The target is a DUF3006 family protein from Ruminococcus.

Target sequence: MIIIDRFEGSLAVLETDDGMINVERSLLPENAAEGDVLVYDGSWTVDTTATEQRRERTRKRLKRLLNKTDKRGKND

Starting nanobody, numbered sequentially along the chain: EVQLVESGGGLVQPGGSLRLSCAASGFTFFFPGMAWYRQAPGKGRELVAGIVIFAGTNYADSVKGRFTISRDNAKNTLYLQMNSLRPEDTAVYYCAASSFWETEREVILDYWGQGTLVTVSS

Modelled complex:
């Protein structure tokens, strides 16, 4: 899985299974954002399905954390 | 500071084998691409073999089936196994690496070693 970690000037820093790599920002889709999941097949594209699945998992984790905090507050 | 240091060159008989190594240091990121180039006396520098993350390997036609490029990502080390060596393989061999992915088709090589001499002669 390849994820945009951050932008640094003209470069995008990508998290890969082998480590962090630098890619010219202009090679990525114009609307690419930090946290987007990418695929490479001769060019860089955003994997919209994987990006949305990753964002939904993050939302679910946050919701569970907030629910645990609510239960602790009620029991106090 | 990035440094590439080649080793493993030498004198070898036709049909023999050598293994070149290139140790990389001073780069905190992963190189997207690395390659071996060679330059014979009186000729230009030519690509021998390249390896690019997610895009695989490629070889010059003159070395296909005889040479194998590989890398050890944990040690940031590039290798070239050279088998069935011929006199025309005589050259200085250079290790090269890219600090970033600059083009859609090719990785631009912006670090170079000093080279290691391979001589194939009876």
């Amino acid at each position: 899985m390849i994820i945009i970690d951050r932008f640094e000037g003209s470069l995008a820093v990508l998290e890969t299974d082998d480590g962090m790599i630098n890619v010219e920002r202009s090679l990525l889709p114009e609307n690419a954002a930090e946290g987007d999941v990418l695929v490479y097949d001769g060019s860089w594209t955003v994997d919209t399905t994987a990006t949305e699945q990753r964002r939904e998992r993050t939302r679910k984790r946050l919701k569970r954390l907030l629910n645990k905090t609510d239960k602790r507050g009620k029991n106090d | 500071e990035v440094q590439l240091v080649e080793s493993g060159g030498g004198l070898v008989q036709p049909g023999g084998s050598l293994r070149l190594s290139c140790a990389a240091s001073g780069f905190t990121f992963f190189f997207p691409g690395m390659a071996w180039y060679r330059q014979a006396p009186g000729k230009g520098r030519e690509l021998v073999a390249g390896i690019v993350i997610f895009a695989g390997t490629n070889y010059a036609d003159s070395v296909k089936g005889r040479f194998t490029i590989s890398r050890d990502n944990a040690k940031n080390t590039l290798y070239l196994q050279m088998n069935s060596l011929r006199p025309e393989d005589t050259a200085v061999y250079y290790c090269a690496a890219s600090s970033f992915w600059e083009t859609e088709r090719e990785v631009i090589l912006d670090y170079w070693g000093q080279g290691t001499l391979v001589t194939v002669s009876s």

Every structure and binding outcome described here is a computational prediction, not a measurement.

## Phe54Arg

What happens when arginine replaces the phenylalanine at position 54 of the binder's CDR2? Phe54Arg is predicted to weaken binding. Phe54 rests against the target's Ile2, Thr16, Tyr40 and Trp44, whereas the variant cannot be placed reliably. This largely nonpolar patch probably offers a charged group little in return for shedding its water.

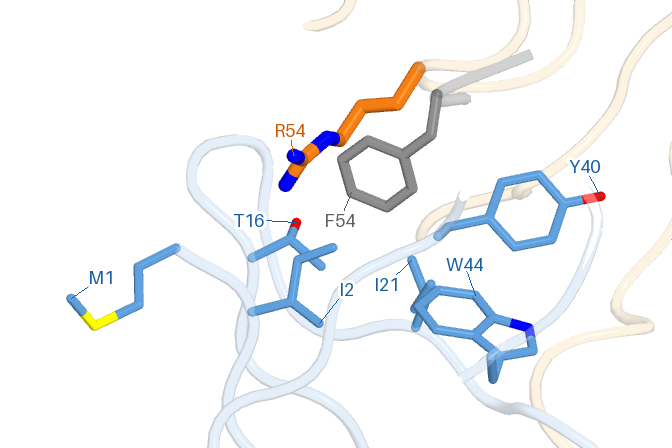
Phe54Arg overlaid on the earlier pose, with the old side chain gray, the new one orange, and target residues including Ile2, Tyr40 and Trp44 blue. Here and below, any dashes link polar atoms that lie close in one sampled model; some don't hold up in repeat predictions, and the text doesn't count them.

## Trp101Gln

How does glutamine fare at position 101, in CDR3? Trp101Gln brings a predicted loss. The tryptophan contacts the target's Val23, Tyr40 and Trp44 while its backbone hydrogen-bonds to that of target Asn22 and Glu24. No dependable pose emerges with glutamine, which is likely too polar to cover the same surface well.

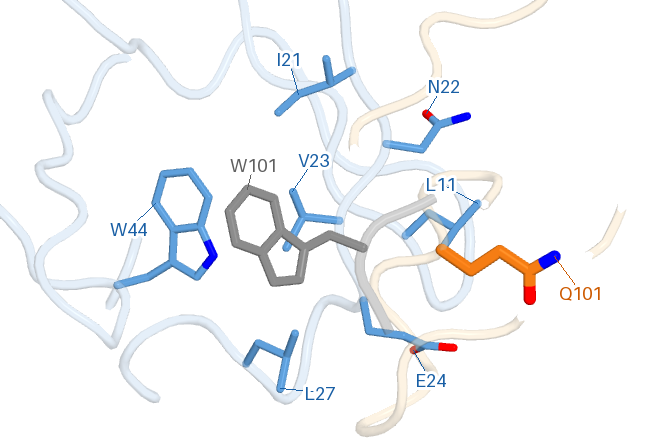
Trp101Gln overlaid on the earlier pose, near target Asn22, Val23, Glu24 and Trp44.

## Trp101Val

What about a nonpolar replacement, Trp101Val? Predicted binding is reduced, and the complex becomes uncertain. Valine is short, and presumably cannot span the target's Val23, Tyr40 and Trp44 as tryptophan does.

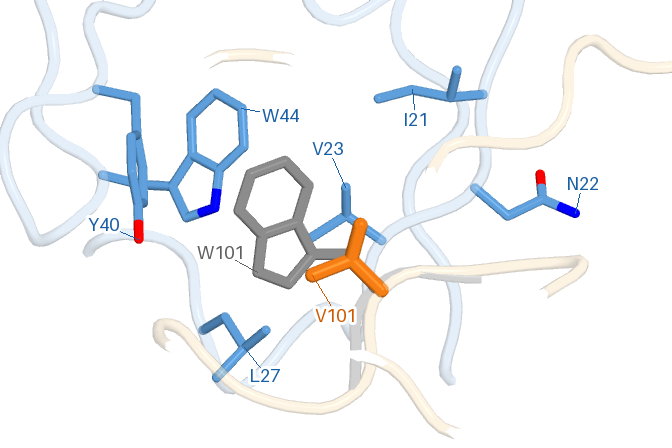
Trp101Val beside target Val23, Tyr40 and Trp44.

## Ile53Asn

What does an amide do at position 53 of CDR2? Ile53Asn gives a predicted loss. Ile53 only grazes the target's Thr16, Asp18 and Ile21, yet the variant has no convincing pose. Such light contacts do not explain the result, though a hydrophobic residue may help support the loop.

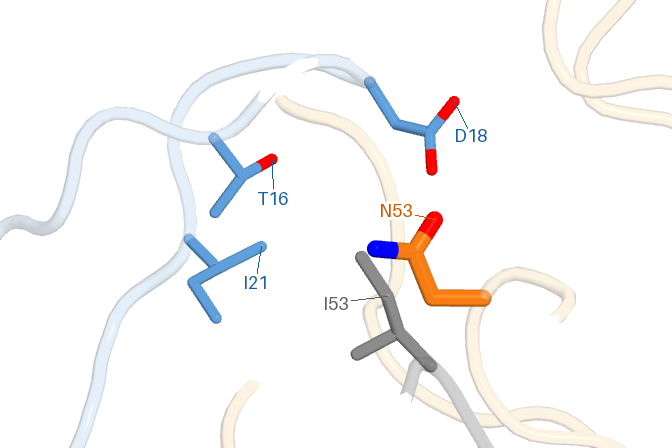
Ile53Asn overlaid on the earlier pose, near target Thr16, Asp18 and Ile21.

## Trp101Phe

How does a single ring compare with tryptophan's two in CDR3? Trp101Phe leaves predicted binding about the same. Phenylalanine keeps both backbone hydrogen bonds and the contacts with target Val23, Tyr40 and Trp44, and adds target Leu27. Binder Ile53 also settles against target Ile21. A flat, nonpolar ring seems sufficient, but the working design keeps Trp101.

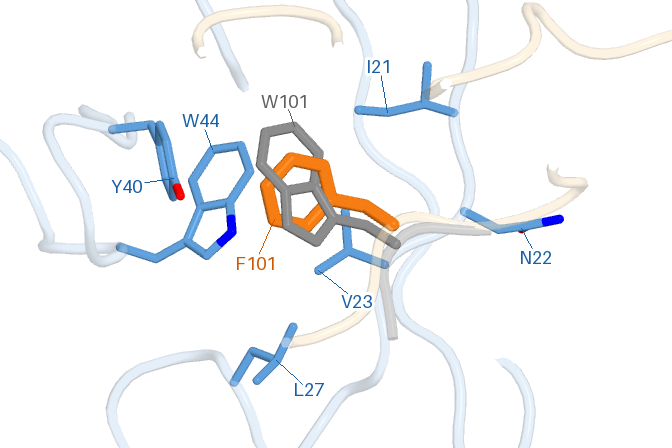
Trp101Phe among target Val23, Leu27, Tyr40 and Trp44.

## Phe30Trp

What follows from enlarging a ring in CDR1? Phe30Trp is predicted to weaken binding. Phe30 lies against the target's Asp18 and Ile21 and shares a backbone hydrogen bond with its Met20. The variant cannot be positioned with confidence, perhaps because the extra bulk interferes with this close approach of the backbones.

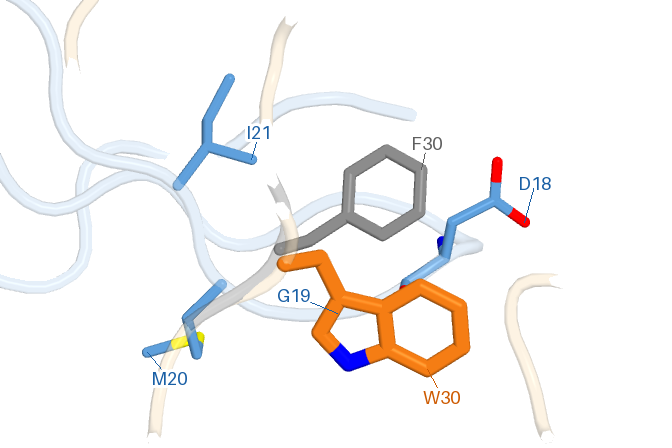
Phe30Trp beside target Asp18, Gly19, Met20 and Ile21.

## Phe29Leu

And if the neighboring CDR1 ring becomes leucine? With Phe29Leu, predicted binding is essentially unchanged. Phe29 touches target Val13, Met20, Ile21 and Asn22, of which leucine retains only Met20. New contacts may compensate: binder Ile53 meets target Thr16, and binder Trp101 meets target Leu27. Phe29 stays.

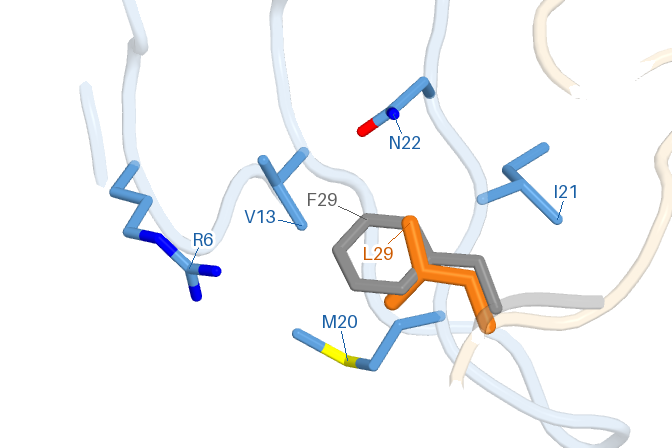
Phe29Leu near target Val13, Met20, Ile21 and Asn22.

## Trp101Tyr

How does tyrosine serve at binder position 101? Trp101Tyr reduces predicted binding. Tryptophan's fit against target Val23, Tyr40 and Trp44 gives way to an uncertain pose. Since phenylalanine is tolerated, the likely culprit is the hydroxyl, which is costly to bury without a hydrogen-bond partner.

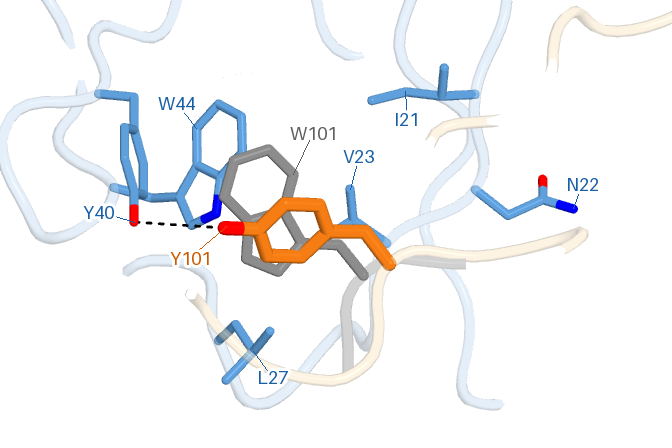
Trp101Tyr beside target Val23, Tyr40 and Trp44.

## Phe54Pro

What does proline do at position 54 in CDR2? The result of Phe54Pro is a predicted loss, with no reliable pose. Proline lacks the broad ring that covers target Ile2, Thr16, Tyr40 and Trp44, and it also restricts the backbone. Either effect could be responsible.

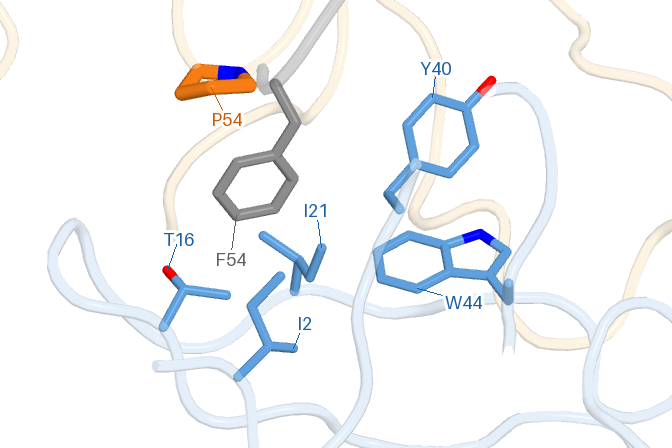
Phe54Pro overlaid on the earlier pose, near target Ile2, Thr16, Tyr40 and Trp44.

## Glu102Thr

What if the glutamate at position 102 of CDR3 becomes threonine? Glu102Thr is predicted to strengthen binding. Binder Glu102 sits against target Glu24, whereas threonine only brushes target Glu24 and Leu27. Removing one of two adjacent negative charges plausibly relieves repulsion, so less contact can be an advantage. Thr102 joins the working design.

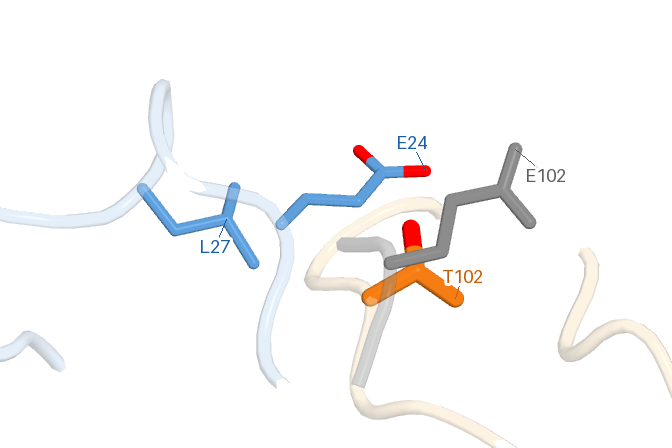
Glu102Thr beside target Glu24 and Leu27.

## Trp101Phe with Thr102

Does Trp101Phe behave differently next to the new threonine? Predicted binding again holds roughly level. The residue preserves both backbone hydrogen bonds and its packing with target Val23, Tyr40 and Trp44. Elsewhere, binder Ile53 gains contact with target Ile21 as binder Phe29 loses it, and binder Phe54 parts from target Thr16. Trp101 is retained.

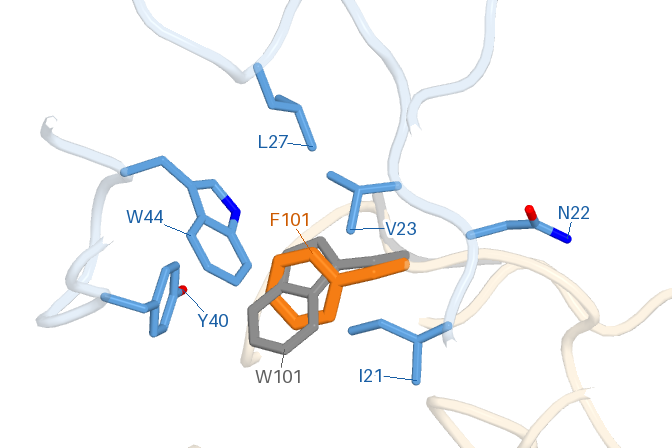
Trp101Phe near target Ile21, Val23, Tyr40 and Trp44.

## Phe29Ala

What comes of trimming position 29 in CDR1 to a methyl group? Phe29Ala causes a large predicted loss. Phenylalanine spans target Val13, Met20, Ile21 and Asn22, while the alanine variant finds no trustworthy pose. Given that leucine is tolerated, the position appears to need hydrophobic bulk, though not necessarily a ring.

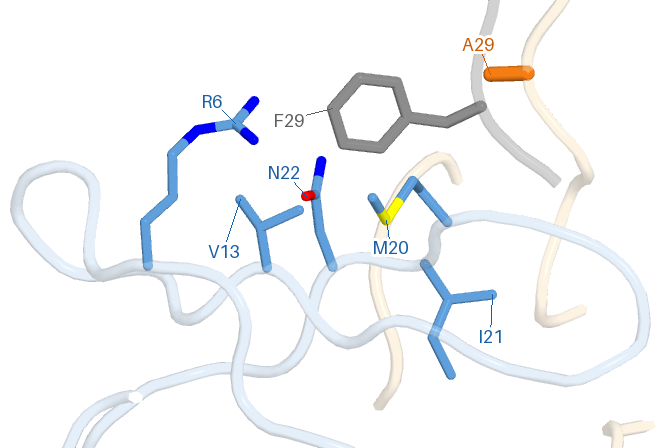
Phe29Ala near target Val13, Met20, Ile21 and Asn22.

## Trp101Tyr with Thr102

How does Trp101Tyr fare in the updated CDR3? Predicted binding is reduced once more, and the pose is unresolved. Changing the neighboring residue apparently does not make a hydroxyl welcome where tryptophan meets target Val23, Tyr40 and Trp44.

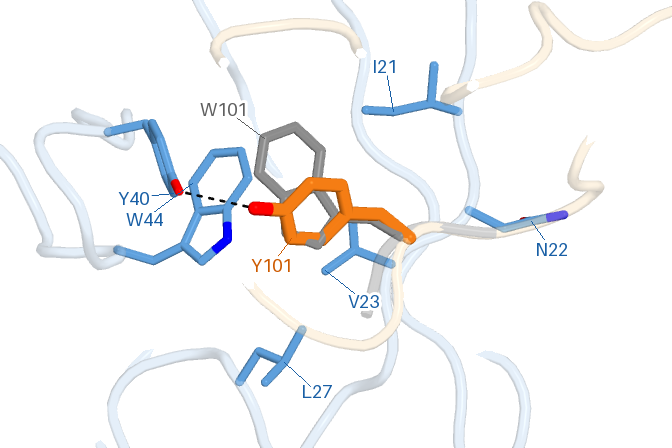
Trp101Tyr among target Val23, Leu27, Tyr40 and Trp44.

## Glu104Pro

What is the effect of a proline farther along CDR3? Glu104Pro yields a predicted gain and is carried forward. Neither residue makes lasting contact with the target, but the interface shifts. Binder Pro32 now touches target Ile21, and binder Trp101 adds target Ile21 and Leu27 while losing its backbone hydrogen bond to target Glu24. Proline may act indirectly by shaping the loop, although removing a negative charge could also contribute.

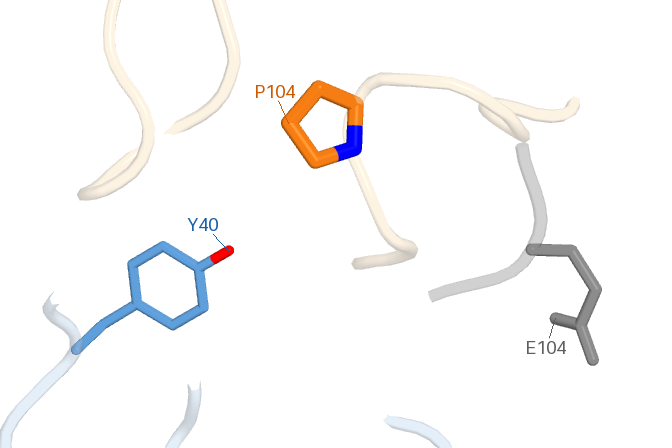
Glu104Pro, with the previous binder overlaid on the new pose and target Tyr40 drawn.

## Phe100Tyr

Does a hydroxyl matter at position 100 in CDR3? Phe100Tyr makes little difference to predicted binding. In the current working design, Phe100 leans only on target Asn22, and tyrosine does the same. The hydroxyl gains no evident partner, and the substitution is not kept.

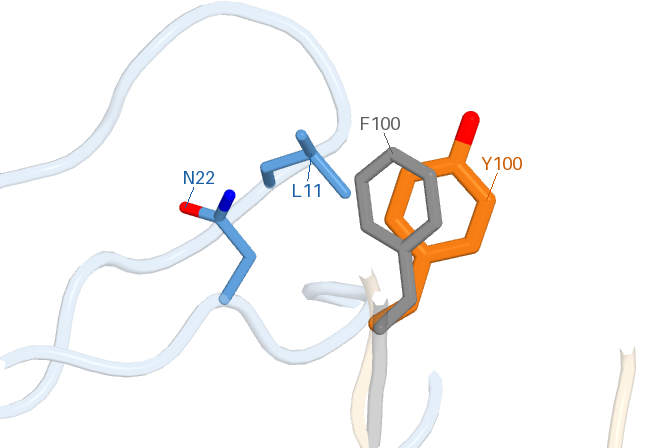
Phe100Tyr beside target Leu11 and Asn22.

## Phe100Leu

How does a branched aliphatic side chain compare at the same position? Predicted binding is improved by Phe100Leu. Where the ring reaches only target Asn22, leucine contacts target Asn22, Val23 and Glu24. Its smaller size may let it sit closer along this strand. The working design takes on Leu100.

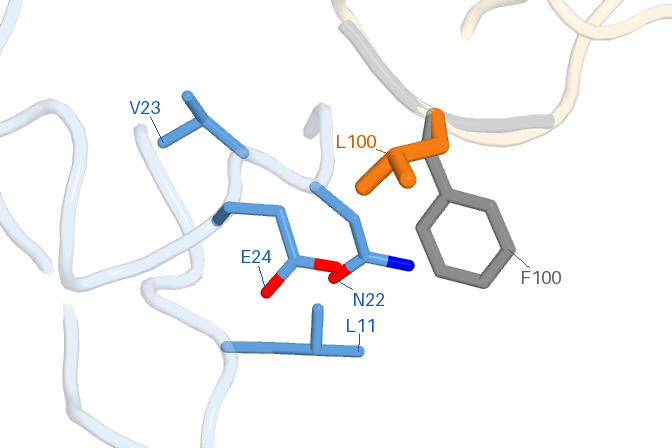
Phe100Leu near target Leu11, Asn22, Val23 and Glu24.

## Ile53Leu

What if the branch point moves at position 53 in CDR2? Ile53Leu produces neither a clear predicted gain nor a loss. Isoleucine's glancing contacts with target Thr16, Asp18 and Ile21 become firmer packing on Ile21. Taken with the asparagine variant, this suggests that nonpolar character matters more than exact shape. Ile53 remains.

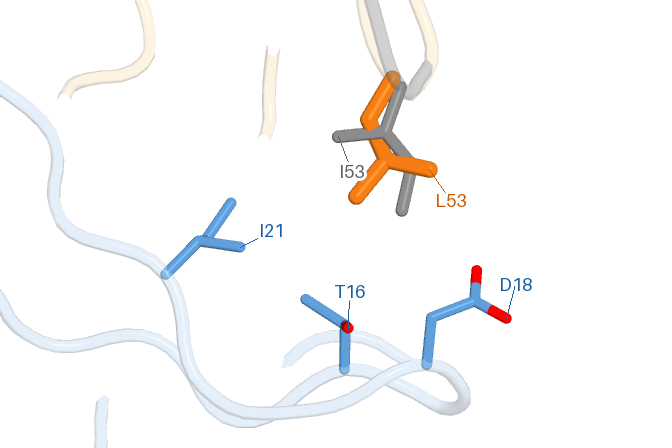
Ile53Leu beside target Thr16, Asp18 and Ile21.

## Leu100Glu

How does the design respond to a charge at position 100 of CDR3? Leu100Glu is predicted to weaken binding sharply. Leucine lies along target Asn22, Val23 and Glu24, but the variant has no well-defined pose. Glutamate probably sacrifices nonpolar packing while bringing a like charge near target Glu24, so Leu100 is kept.

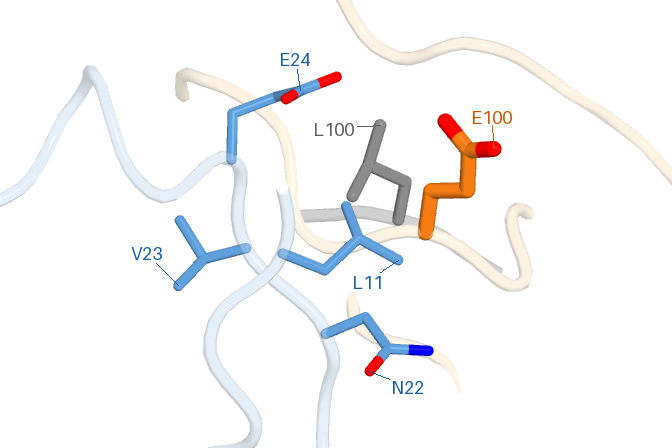
Leu100Glu overlaid on the earlier pose, near target Asn22, Val23 and Glu24.

## What this target wants from a binder

The best design overall carries Phe100Leu, Glu102Thr and Glu104Pro. It shows a large predicted gain over the start, and its interface is modelled with moderate confidence.

Final sequence: EVQLVESGGGLVQPGGSLRLSCAASGFTFFFPGMAWYRQAPGKGRELVAGIVIFAGTNYADSVKGRFTISRDNAKNTLYLQMNSLRPEDTAVYYCAASSLWTTPREVILDYWGQGTLVTVSS

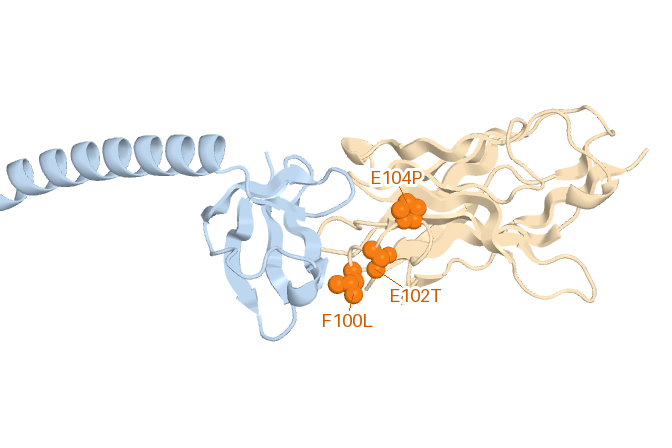
The final complex, with the target pale blue, the binder pale orange, and the substituted side chains Leu100, Thr102 and Pro104 as orange spheres.

The predictions favor hydrophobic side chains along the target strand from Gly19 to Glu24 and against its Tyr40 and Trp44. Binder Phe54 and Trp101 cover those two aromatic residues, while binder Phe29, Phe30, Pro32 and Leu100 line the strand. Backbone hydrogen bonds join binder Phe30 to target Met20 and binder Trp101 to target Asn22, and the binder's framework Asn73 hydrogen-bonds to target Asp18.

On the binder, the predicted preferences are tryptophan or phenylalanine at 101, phenylalanine at 30 and 54, phenylalanine or leucine at 29, isoleucine or leucine at 53, and leucine at 100. Threonine at 102 and proline at 104 are favored despite making little or no direct contact.

The predictions argue against glutamate at 100, 102 or 104, and against glutamine, valine or tyrosine at 101. They also disfavor alanine at 29, tryptophan at 30, asparagine at 53, and arginine or proline at 54.